# Designing a minibinder against small ribosomal subunit protein uS3

The target is small ribosomal subunit protein uS3: MGQKVNPISFRLQVHKNWDSRWFASKKDFANWLAEDIKIREVIEKKFAARPTIHRIEIERSANLITVTIHTAKAGVVIGRGGAGVTELKGQIEKIASLPVRINIEEVKRPELSAKLVAENIARQLERRINFRRATKMSAQNTMNAGAKGIRIEVAGRLNNAEMARREKISEGSVSLHTLRNDIDFHTARAQMPNGAGIVGVKVWINKGERS

The starting binder is: GPDDDIENPPQLKIWYENGRWQAVPLGLPPGSPRTEAFKRFVRSLLASDLDLSPDVREIVERMLEYLESQ

A model of the two together, with the target as the first chain:
């Protein structure tokens, strides 16, 4: 009597992709994750001086590593005639165990990225822009881009002051009591010129309610 | 040993956001035999003697957290 499943139909449902059947040990799997982390470090270091990378997504299959770079300025990453992407691909392939594909995606509203806002403020502080002007302009830009609120904290020897202090600016709503909000948070460090030390920058952006 | 291997491990989407690693295995329907096998593999990896870096351990823990929340 036994129920006979159509073997072809069952295999097609269970094995949607017959061109890839492979095994990974725990060690191999861990090594591939470590490789992914190294790839991220290469990319972040390449653009550290000119913050443009919002997020790096890495997808690994049996045959290919796909790196998707979400950037505020795709042209900066791609470079003239694609030279930037070509150089980056070469650097990543020295680390990678598989062929690499690089996708560049442009961030529509980089003013809503806490990472990009915090890093940009840090670079402005390193160029000796007044911290009140840098933070106020960034907050206004983020609010104009449609954020529900923003909070910026800077801490250190602000404007080359003798003593360290902490200063805060807020616009809109960044309440911790609103648990359903989509809050984007990042910290950045400004290495101040002439041995003036480190200034820390923290940014919280409320992008509105989830779901 | 050979019993420690995972057959056709899923594609992974891994990123760093808000000071934390995020990781989502793709193509793993909740409750499927493949999903349950991957869960066992991930638990076994975390319990193993392998010297996982803190970043790798966090990624693996995040994957398990995602799988268990489904």
């Amino acid at each position: 009597m036994g129920q006979k499943v159509n073997p072809i139909s069952f295999r097609l449902q269970v094995h949607k992709n017959w061109d890839s059947r492979w095994f990974a040990s725990k060690k191999d799997f861990a090594n591939w994750l470590a490789e992914d982390i190294k790839i991220r470090e290469v990319i972040e270091k390449k653009f550290a001086a000119r913050p443009t990378i919002h997020r790096i997504e890495i997808e690994r299959s049996a045959n290919l590593i796909t790196v998707t770079i979400h950037t505020a300025k795709a042209g900066v990453v791609i470079g003239r005639g694609g030279a930037g992407v070509t150089e980056l691909k070469g650097q990543i392939e020295k680390i990678a165990s598989l062929p690499v594909r690089i996708n560049i995606e442009e961030v529509k509203r980089p003013e809503l990225s806490a990472k990009l806002v915090a890093e940009n403020i840090a670079r402005q502080l390193e160029r000796r822009i007044n911290f009140r002007r840098a933070t106020k302009m960034s907050a206004q830009n983020t609010m104009n881009a449609g954020a529900k609120g923003i909070r910026i904290e800077v801490a250190g020897r602000l404007n080359n002051a003798e003593m360290a202090r902490r200063e805060k600016i807020s616009e809109g709503s960044v309440s911790l009591h609103t648990l359903r909000n989509d809050i984007d948070f990042h910290t950045a460090r400004a290495q101040m010129p002439n041995g003036a030390g480190i200034v820390g920058v923290k940014v919280w952006i409320n992008k509105g309610e989830r779901s | 040993g050979p019993d420690d291997d995972i057959e056709n491990p899923p594609q992974l989407k891994i990123w760093y956001e808000n000071g934390r690693w995020q990781a989502v295995p793709l193509g793993l329907p909740p409750g499927s035999p493949r999903t349950e096998a991957f869960k066992r593999f991930v638990r076994s990896l975390l319990a193993s003697d392998l010297d996982l870096s803190p970043d790798v351990r966090e990624i693996v823990e995040r994957m398990l957290e995602y799988l268990e929340s489904q």

Every structure and outcome here reflects a computational prediction of the interface, and none is a laboratory measurement.

## 1. Aspartate 5 to tyrosine, isoleucine 14 to valine

In the binder's first strand, Asp5 rests against target Phe23 and Ala24. In the second, the backbone of Ile14 hydrogen-bonds to target Arg40 and Ile58.

The pair is predicted to be beneficial and becomes the template, the design on which further changes are made. Tyr5 also reaches target Ser25, Val14 keeps only the Ile58 bond, and binder Asp4 gains a backbone bond to target Lys26. Binder Gln11 and Lys13 pick up target Glu59. Better strand pairing may explain the gain, though neither change is tested alone.

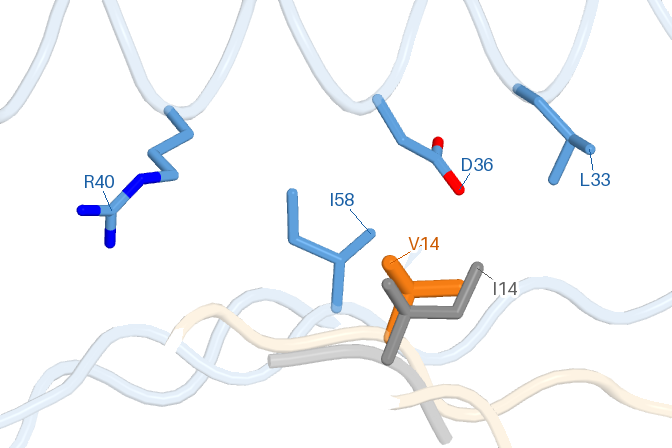
Isoleucine 14 to valine, with the old side chain gray, the new one orange, and target Leu33, Asp36, Arg40 and Ile58 blue. Throughout, dashed lines are the polar contacts of just the one model drawn; the text counts only contacts that most of the models share.

## 2. Aspartate 4 to tryptophan, asparagine 18 to isoleucine

Both sit in loops. Asp4 holds target Lys26 through a salt bridge and a backbone bond, while Asn18 hydrogen-bonds to the backbone of target Phe185.

This variant ranks far below the template. It has no reliable modelled placement, so contacts cannot explain the drop, although neither hydrophobic side chain could reproduce the original polar interaction.

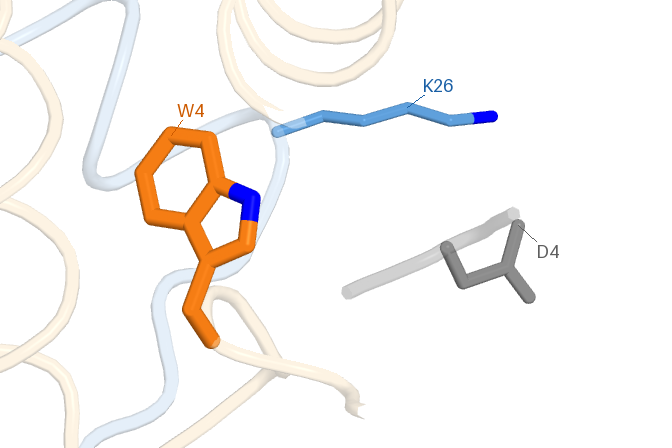
Aspartate 4 to tryptophan beside target Lys26, overlaid on the template's pose.

## 3. Glutamate 7 to aspartate, serine 48 to valine

First-strand Glu7 forms a salt bridge with target Arg21 and lies against Phe23. The binder's loop residue Ser48 only grazes target Lys26.

The changes are predicted to impair binding. Asp7 keeps both partners and Val48 meets target Lys26, but binder Leu50 loses target Lys27. Valine may disturb its loop, or the shorter acid may fit less comfortably.

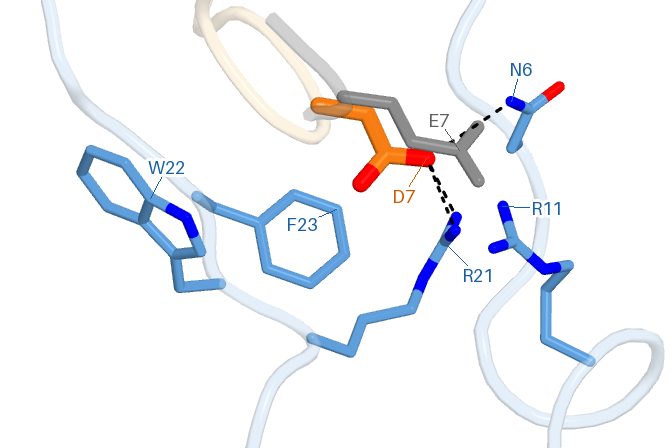
Glutamate 7 to aspartate near target Arg21, Trp22 and Phe23.

## 4. Tryptophan 15 to glutamine, tyrosine 16 to glutamine

On the second strand, Trp15 covers target Arg55 and Glu57, and Tyr16 leans on target Arg40.

The result ranks lower. Gln15 makes only glancing contact, Gln16 has no stable partner, and binder Leu12 loses its backbone bond to target Arg60. The rings probably offer these long, charged target side chains a broad surface that glutamine lacks.

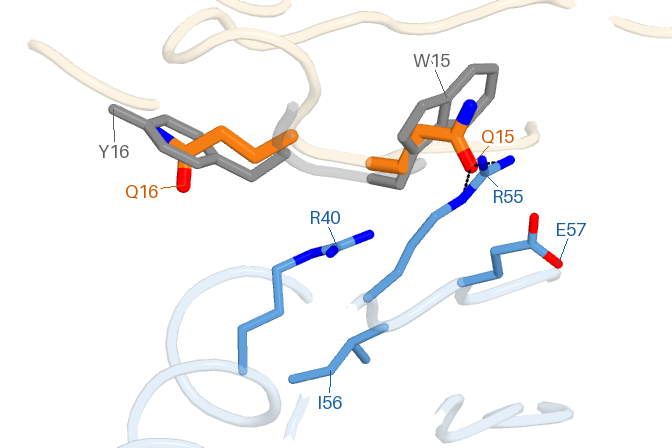
Tryptophan 15 and tyrosine 16 to glutamine, with target Arg40, Arg55, Ile56 and Glu57.

## 5. Leucine 45 to tyrosine, leucine 50 to aspartate

Leu45, in the first helix, touches target Lys26 and Phe29. Leu50, in the following loop, lies along target Lys26 and Lys27.

This combination is predicted to be strongly deleterious. Tyr45 adds a hydrogen bond to the backbone of target Ala30, but Asp50 disengages and binder Val56 loses target Ala34. An acid near lysines can look attractive, yet their hydrocarbon stems may be what matters here. Tyrosine's bulk could also contribute.

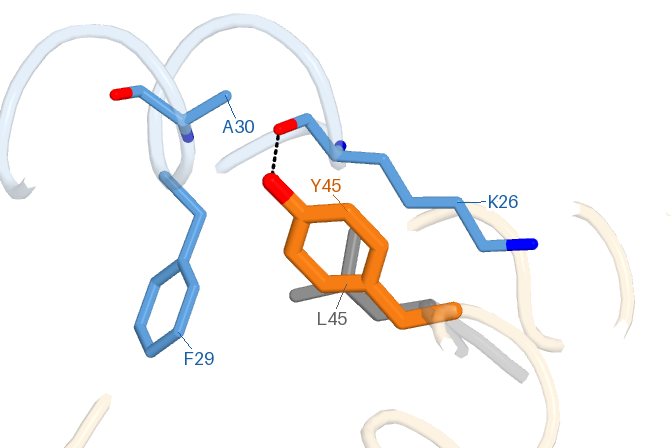
Leucine 45 to tyrosine beside target Lys26, Phe29 and Ala30.

## 6. Valine 14 to isoleucine, valine 42 to leucine

Val14 pairs its backbone with target Ile58, while first-helix Val42 has no lasting contact with the target.

The variant ranks higher and becomes the template. Ile14 now touches target Asp36 and Leu42 reaches target Phe29. The larger side chains plausibly fill gaps, outweighing a lost salt bridge between binder Lys13 and target Glu59 and the approach of binder Asp55 to the like-charged target Glu41.

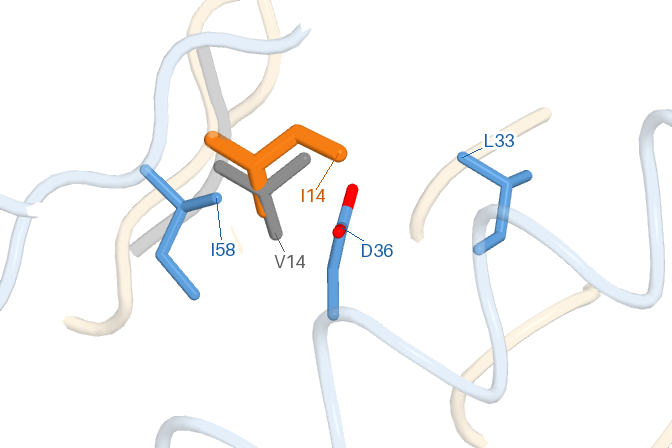
Valine 14 to isoleucine among target Leu33, Asp36 and Ile58.

## 7. Leucine 12 to tyrosine, isoleucine 14 to leucine

These second-strand residues make backbone bonds to target Arg60 and Ile58 and touch target Phe29 and Asp36, respectively.

Together the changes are predicted to improve binding, and both enter the template. Tyr12 keeps the old contacts, adds packing with target Leu33 and Arg60, and hydrogen-bonds to Asp36 and Arg60. Leu14 retains its predecessor's partners. Tyrosine likely suits this partly greasy, partly charged site, though its effect is not isolated.

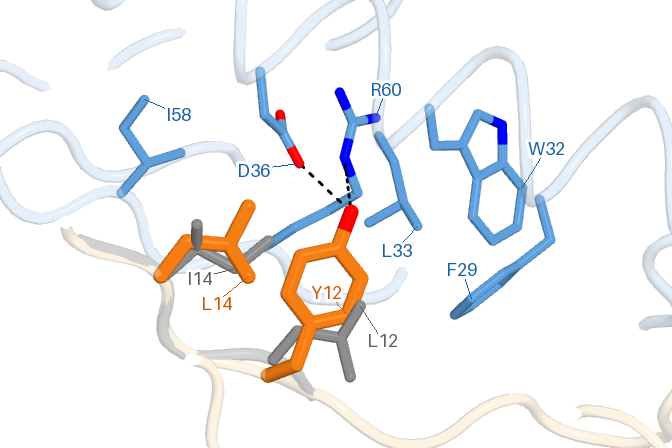
Leucine 12 to tyrosine and isoleucine 14 to leucine, with target Phe29, Leu33, Asp36, Ile58 and Arg60.

## 8. Aspartate 4 to methionine, valine 56 to isoleucine

Asp4 has its salt bridge and backbone bond to target Lys26. Second-helix Val56 sits against target Ala30, Leu33 and Ala34.

The predicted effect is neutral, so the template stays. Met4 keeps just the backbone bond, and Ile56 loses target Ala30. The salt bridge thus looks dispensable, making its loss alone an unlikely explanation for variant 2.

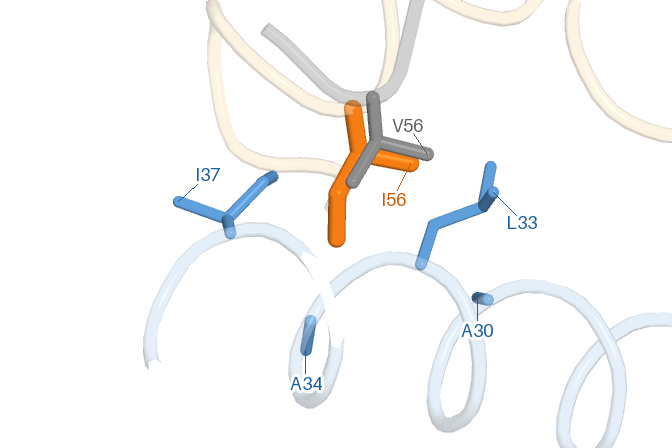
Valine 56 to isoleucine near target Ala30, Leu33, Ala34 and Ile37.

## 9. Phenylalanine 41 to aspartate, methionine 63 to arginine

Phe41 and Met63, one from each binder helix, converge on target Phe29. Phe41 also contacts target Ser25 and Lys26.

The ranking falls sharply, and no dependable arrangement of the complex emerges. Placing charges in a hydrophobic cluster is a likely cause, and it could unsettle the binder's own fold too.

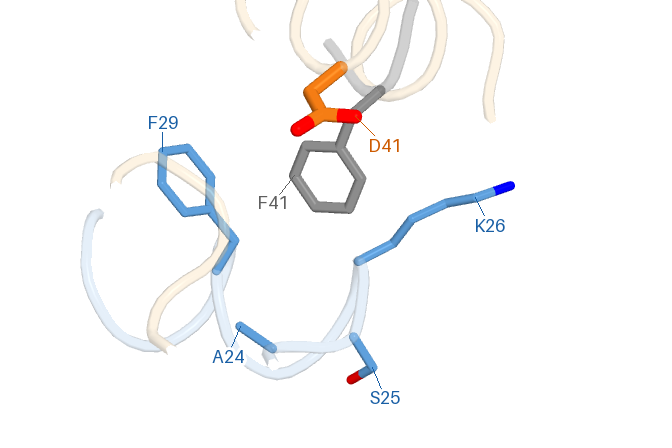
Phenylalanine 41 to aspartate, superposed on the template's pose, with target Ala24, Ser25, Lys26 and Phe29.

## 10. Glutamine 11 to arginine, leucine 14 to arginine

Loop residue Gln11 touches target Ser61, and Leu14 meets target Asp36 and Ile58.

Binding is predicted to suffer greatly, even though Arg11 and Arg14 form salt bridges with target Glu59 and Asp36, respectively. Arg14 also lies near the positive target Arg60, and binder Tyr12 loses its bond to Asp36. Repulsion and the cost of burying charge may exceed what the bridges return.

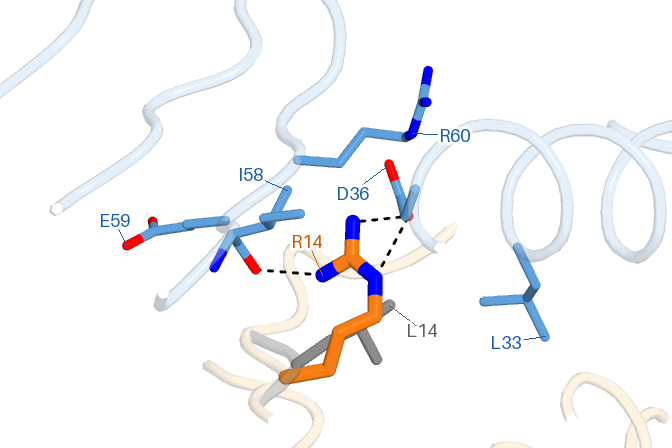
Leucine 14 to arginine among target Leu33, Asp36, Ile58, Glu59 and Arg60.

## 11. Aspartate 3 to tyrosine, tyrosine 5 to valine

Asp3, near the binder's N-terminus, brushes target Lys26. Tyr5 spans target Phe23, Ala24 and Ser25.

This variant ranks about level with the template and is not carried forward. Tyr3 finds no regular partner, and Val5 keeps target Ala24 and Ser25. Position 5 may need a strand-friendly residue more than a ring.

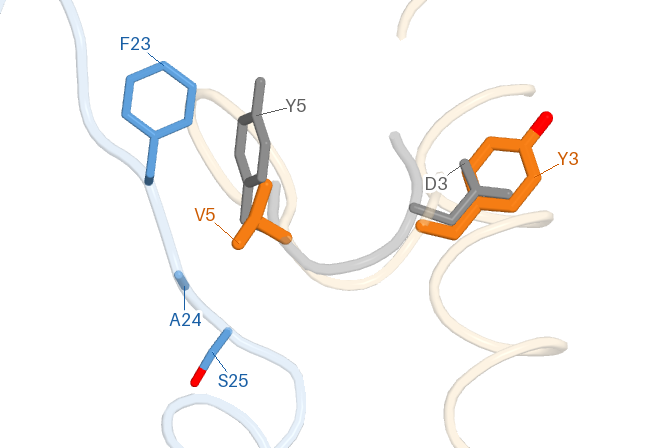
Tyrosine 5 to valine and aspartate 3 to tyrosine, with target Phe23, Ala24 and Ser25.

## 12. Glutamine 11 to proline, proline 25 to valine

Gln11 rests on target Ser61, while third-strand Pro25 makes no consistent target contact.

The pair is predicted to be neutral, leaving the template unchanged. Pro11 still touches target Ser61, and Val25 remains uninvolved. This tolerance at position 11 hints that Arg14 is the larger problem in variant 10.

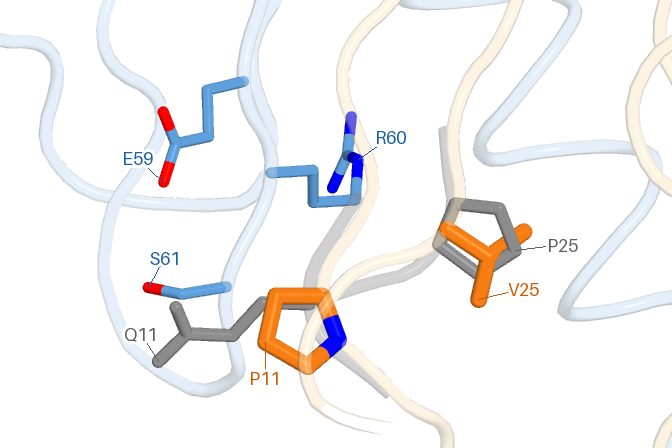
Glutamine 11 to proline and proline 25 to valine, with target Glu59, Arg60 and Ser61.

## 13. Serine 44 to tyrosine, methionine 63 to valine

First-helix Ser44 hydrogen-bonds to target Lys26, and Met63 contacts target Phe29.

The variant ranks much lower, with a placement too uncertain to interpret. Tyrosine might crowd the lysine, while the shorter valine might leave a gap beside the phenylalanine.

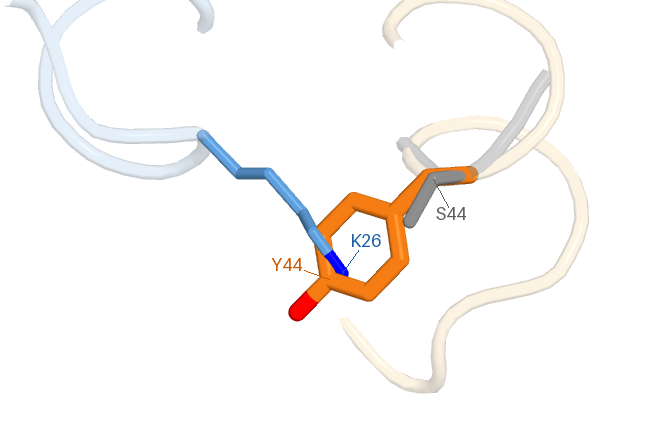
Serine 44 to tyrosine beside target Lys26, laid over the template's pose.

## 14. Lysine 13 to arginine, threonine 35 to alanine

Second-strand Lys13 now only skims target Glu57, Ile58 and Glu59. First-helix Thr35 has no persistent target partner.

Predicted binding is essentially unchanged, and the template is retained. Arg13 forms a salt bridge with target Glu59, while Ala35 adds no contact. The bridge may earn little because water competes for both charges.

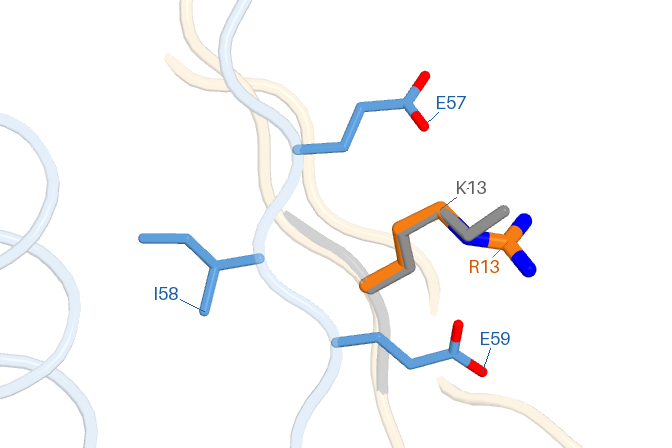
Lysine 13 to arginine opposite target Glu57, Ile58 and Glu59.

## 15. Isoleucine 6 to tryptophan, leucine 14 to alanine

First-strand Ile6 both touches target Ala24 and pairs with its backbone. Leu14 lies against target Asp36 and pairs with Ile58.

These changes are predicted to be highly deleterious. The binder shifts, Trp6 loses contact, and Ala14 makes only a backbone bond to target Arg40. Binder Asp4 and Glu7 lose their bonds to target Lys26 and Arg21. Too much bulk on one strand and too little on the other may disrupt both pairings.

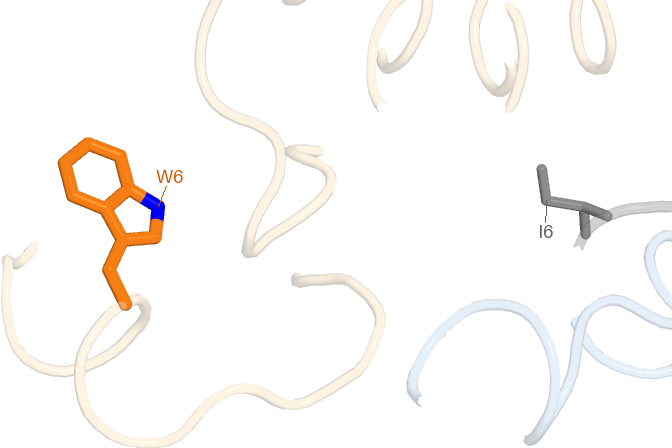
Isoleucine 6 to tryptophan, with the template binder overlaid on the variant's pose.

## 16. Proline 9 to valine, serine 44 to tryptophan

Loop residue Pro9 nestles against target Trp22 and Trp32, and Ser44 bonds to target Lys26.

This pair ranks far lower. Val9 adds target Phe29, and Trp44 trades the hydrogen bond for packing. Meanwhile, binder Asp4 loses both bonds to target Lys26, and binder Asn8 loses one to target Trp22. As in variant 13, bulk at position 44 is suspect, but losing proline's rigidity could also matter.

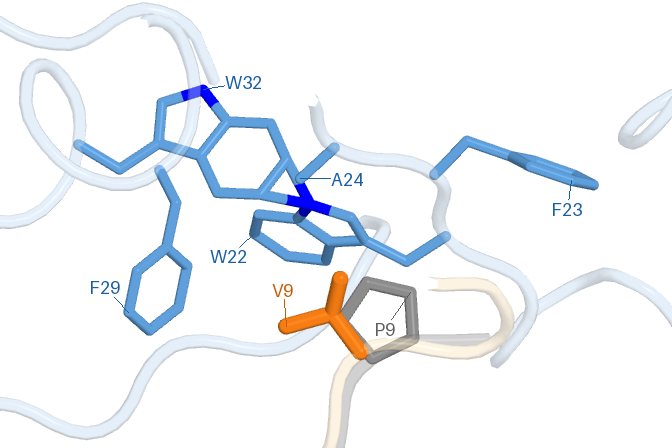
Proline 9 to valine near target Trp22, Phe29 and Trp32.

## What the predictions favor

The best design is variant 7, which ranks far above the start and differs from it by Tyr5, Tyr12, Leu14 and Leu42: GPDDYIENPPQYKLWYENGRWQAVPLGLPPGSPRTEAFKRFLRSLLASDLDLSPDVREIVERMLEYLESQ

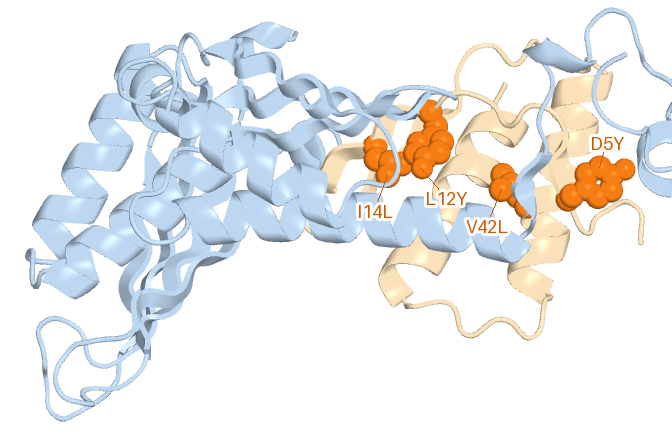
The final complex, with the target pale blue, the binder pale orange, and side chains that differ from the start as orange spheres.

The predictions favor backbone pairing along two stretches: binder positions 4, 6 and 8 with target Lys26, Ala24 and Trp22, and positions 12 and 14 with target Arg60 and Ile58. Since changes come in pairs, individual side-chain preferences are inferences. They point to tyrosine or valine at 5, Ile6, Pro9, tyrosine at 12, a medium aliphatic residue at 14, and aromatics at 15 and 16.

Around target Phe29, the favored binder keeps hydrophobic Phe41, Leu42 and Met63, with Val56 and Ile59 covering nearby target Leu33. Beside target Lys26, it has a small polar residue at 44 and leucines at 45 and 50. Binder positions 3, 11, 13, 25 and 35 appear more tolerant.

For predicted binding, avoid charge at 14, 41, 50 and 63, large rings at 4, 6 and 44, and trimming position 14 to alanine. Extra salt bridges appear to offer less than intact strand pairing and well-fitted packing.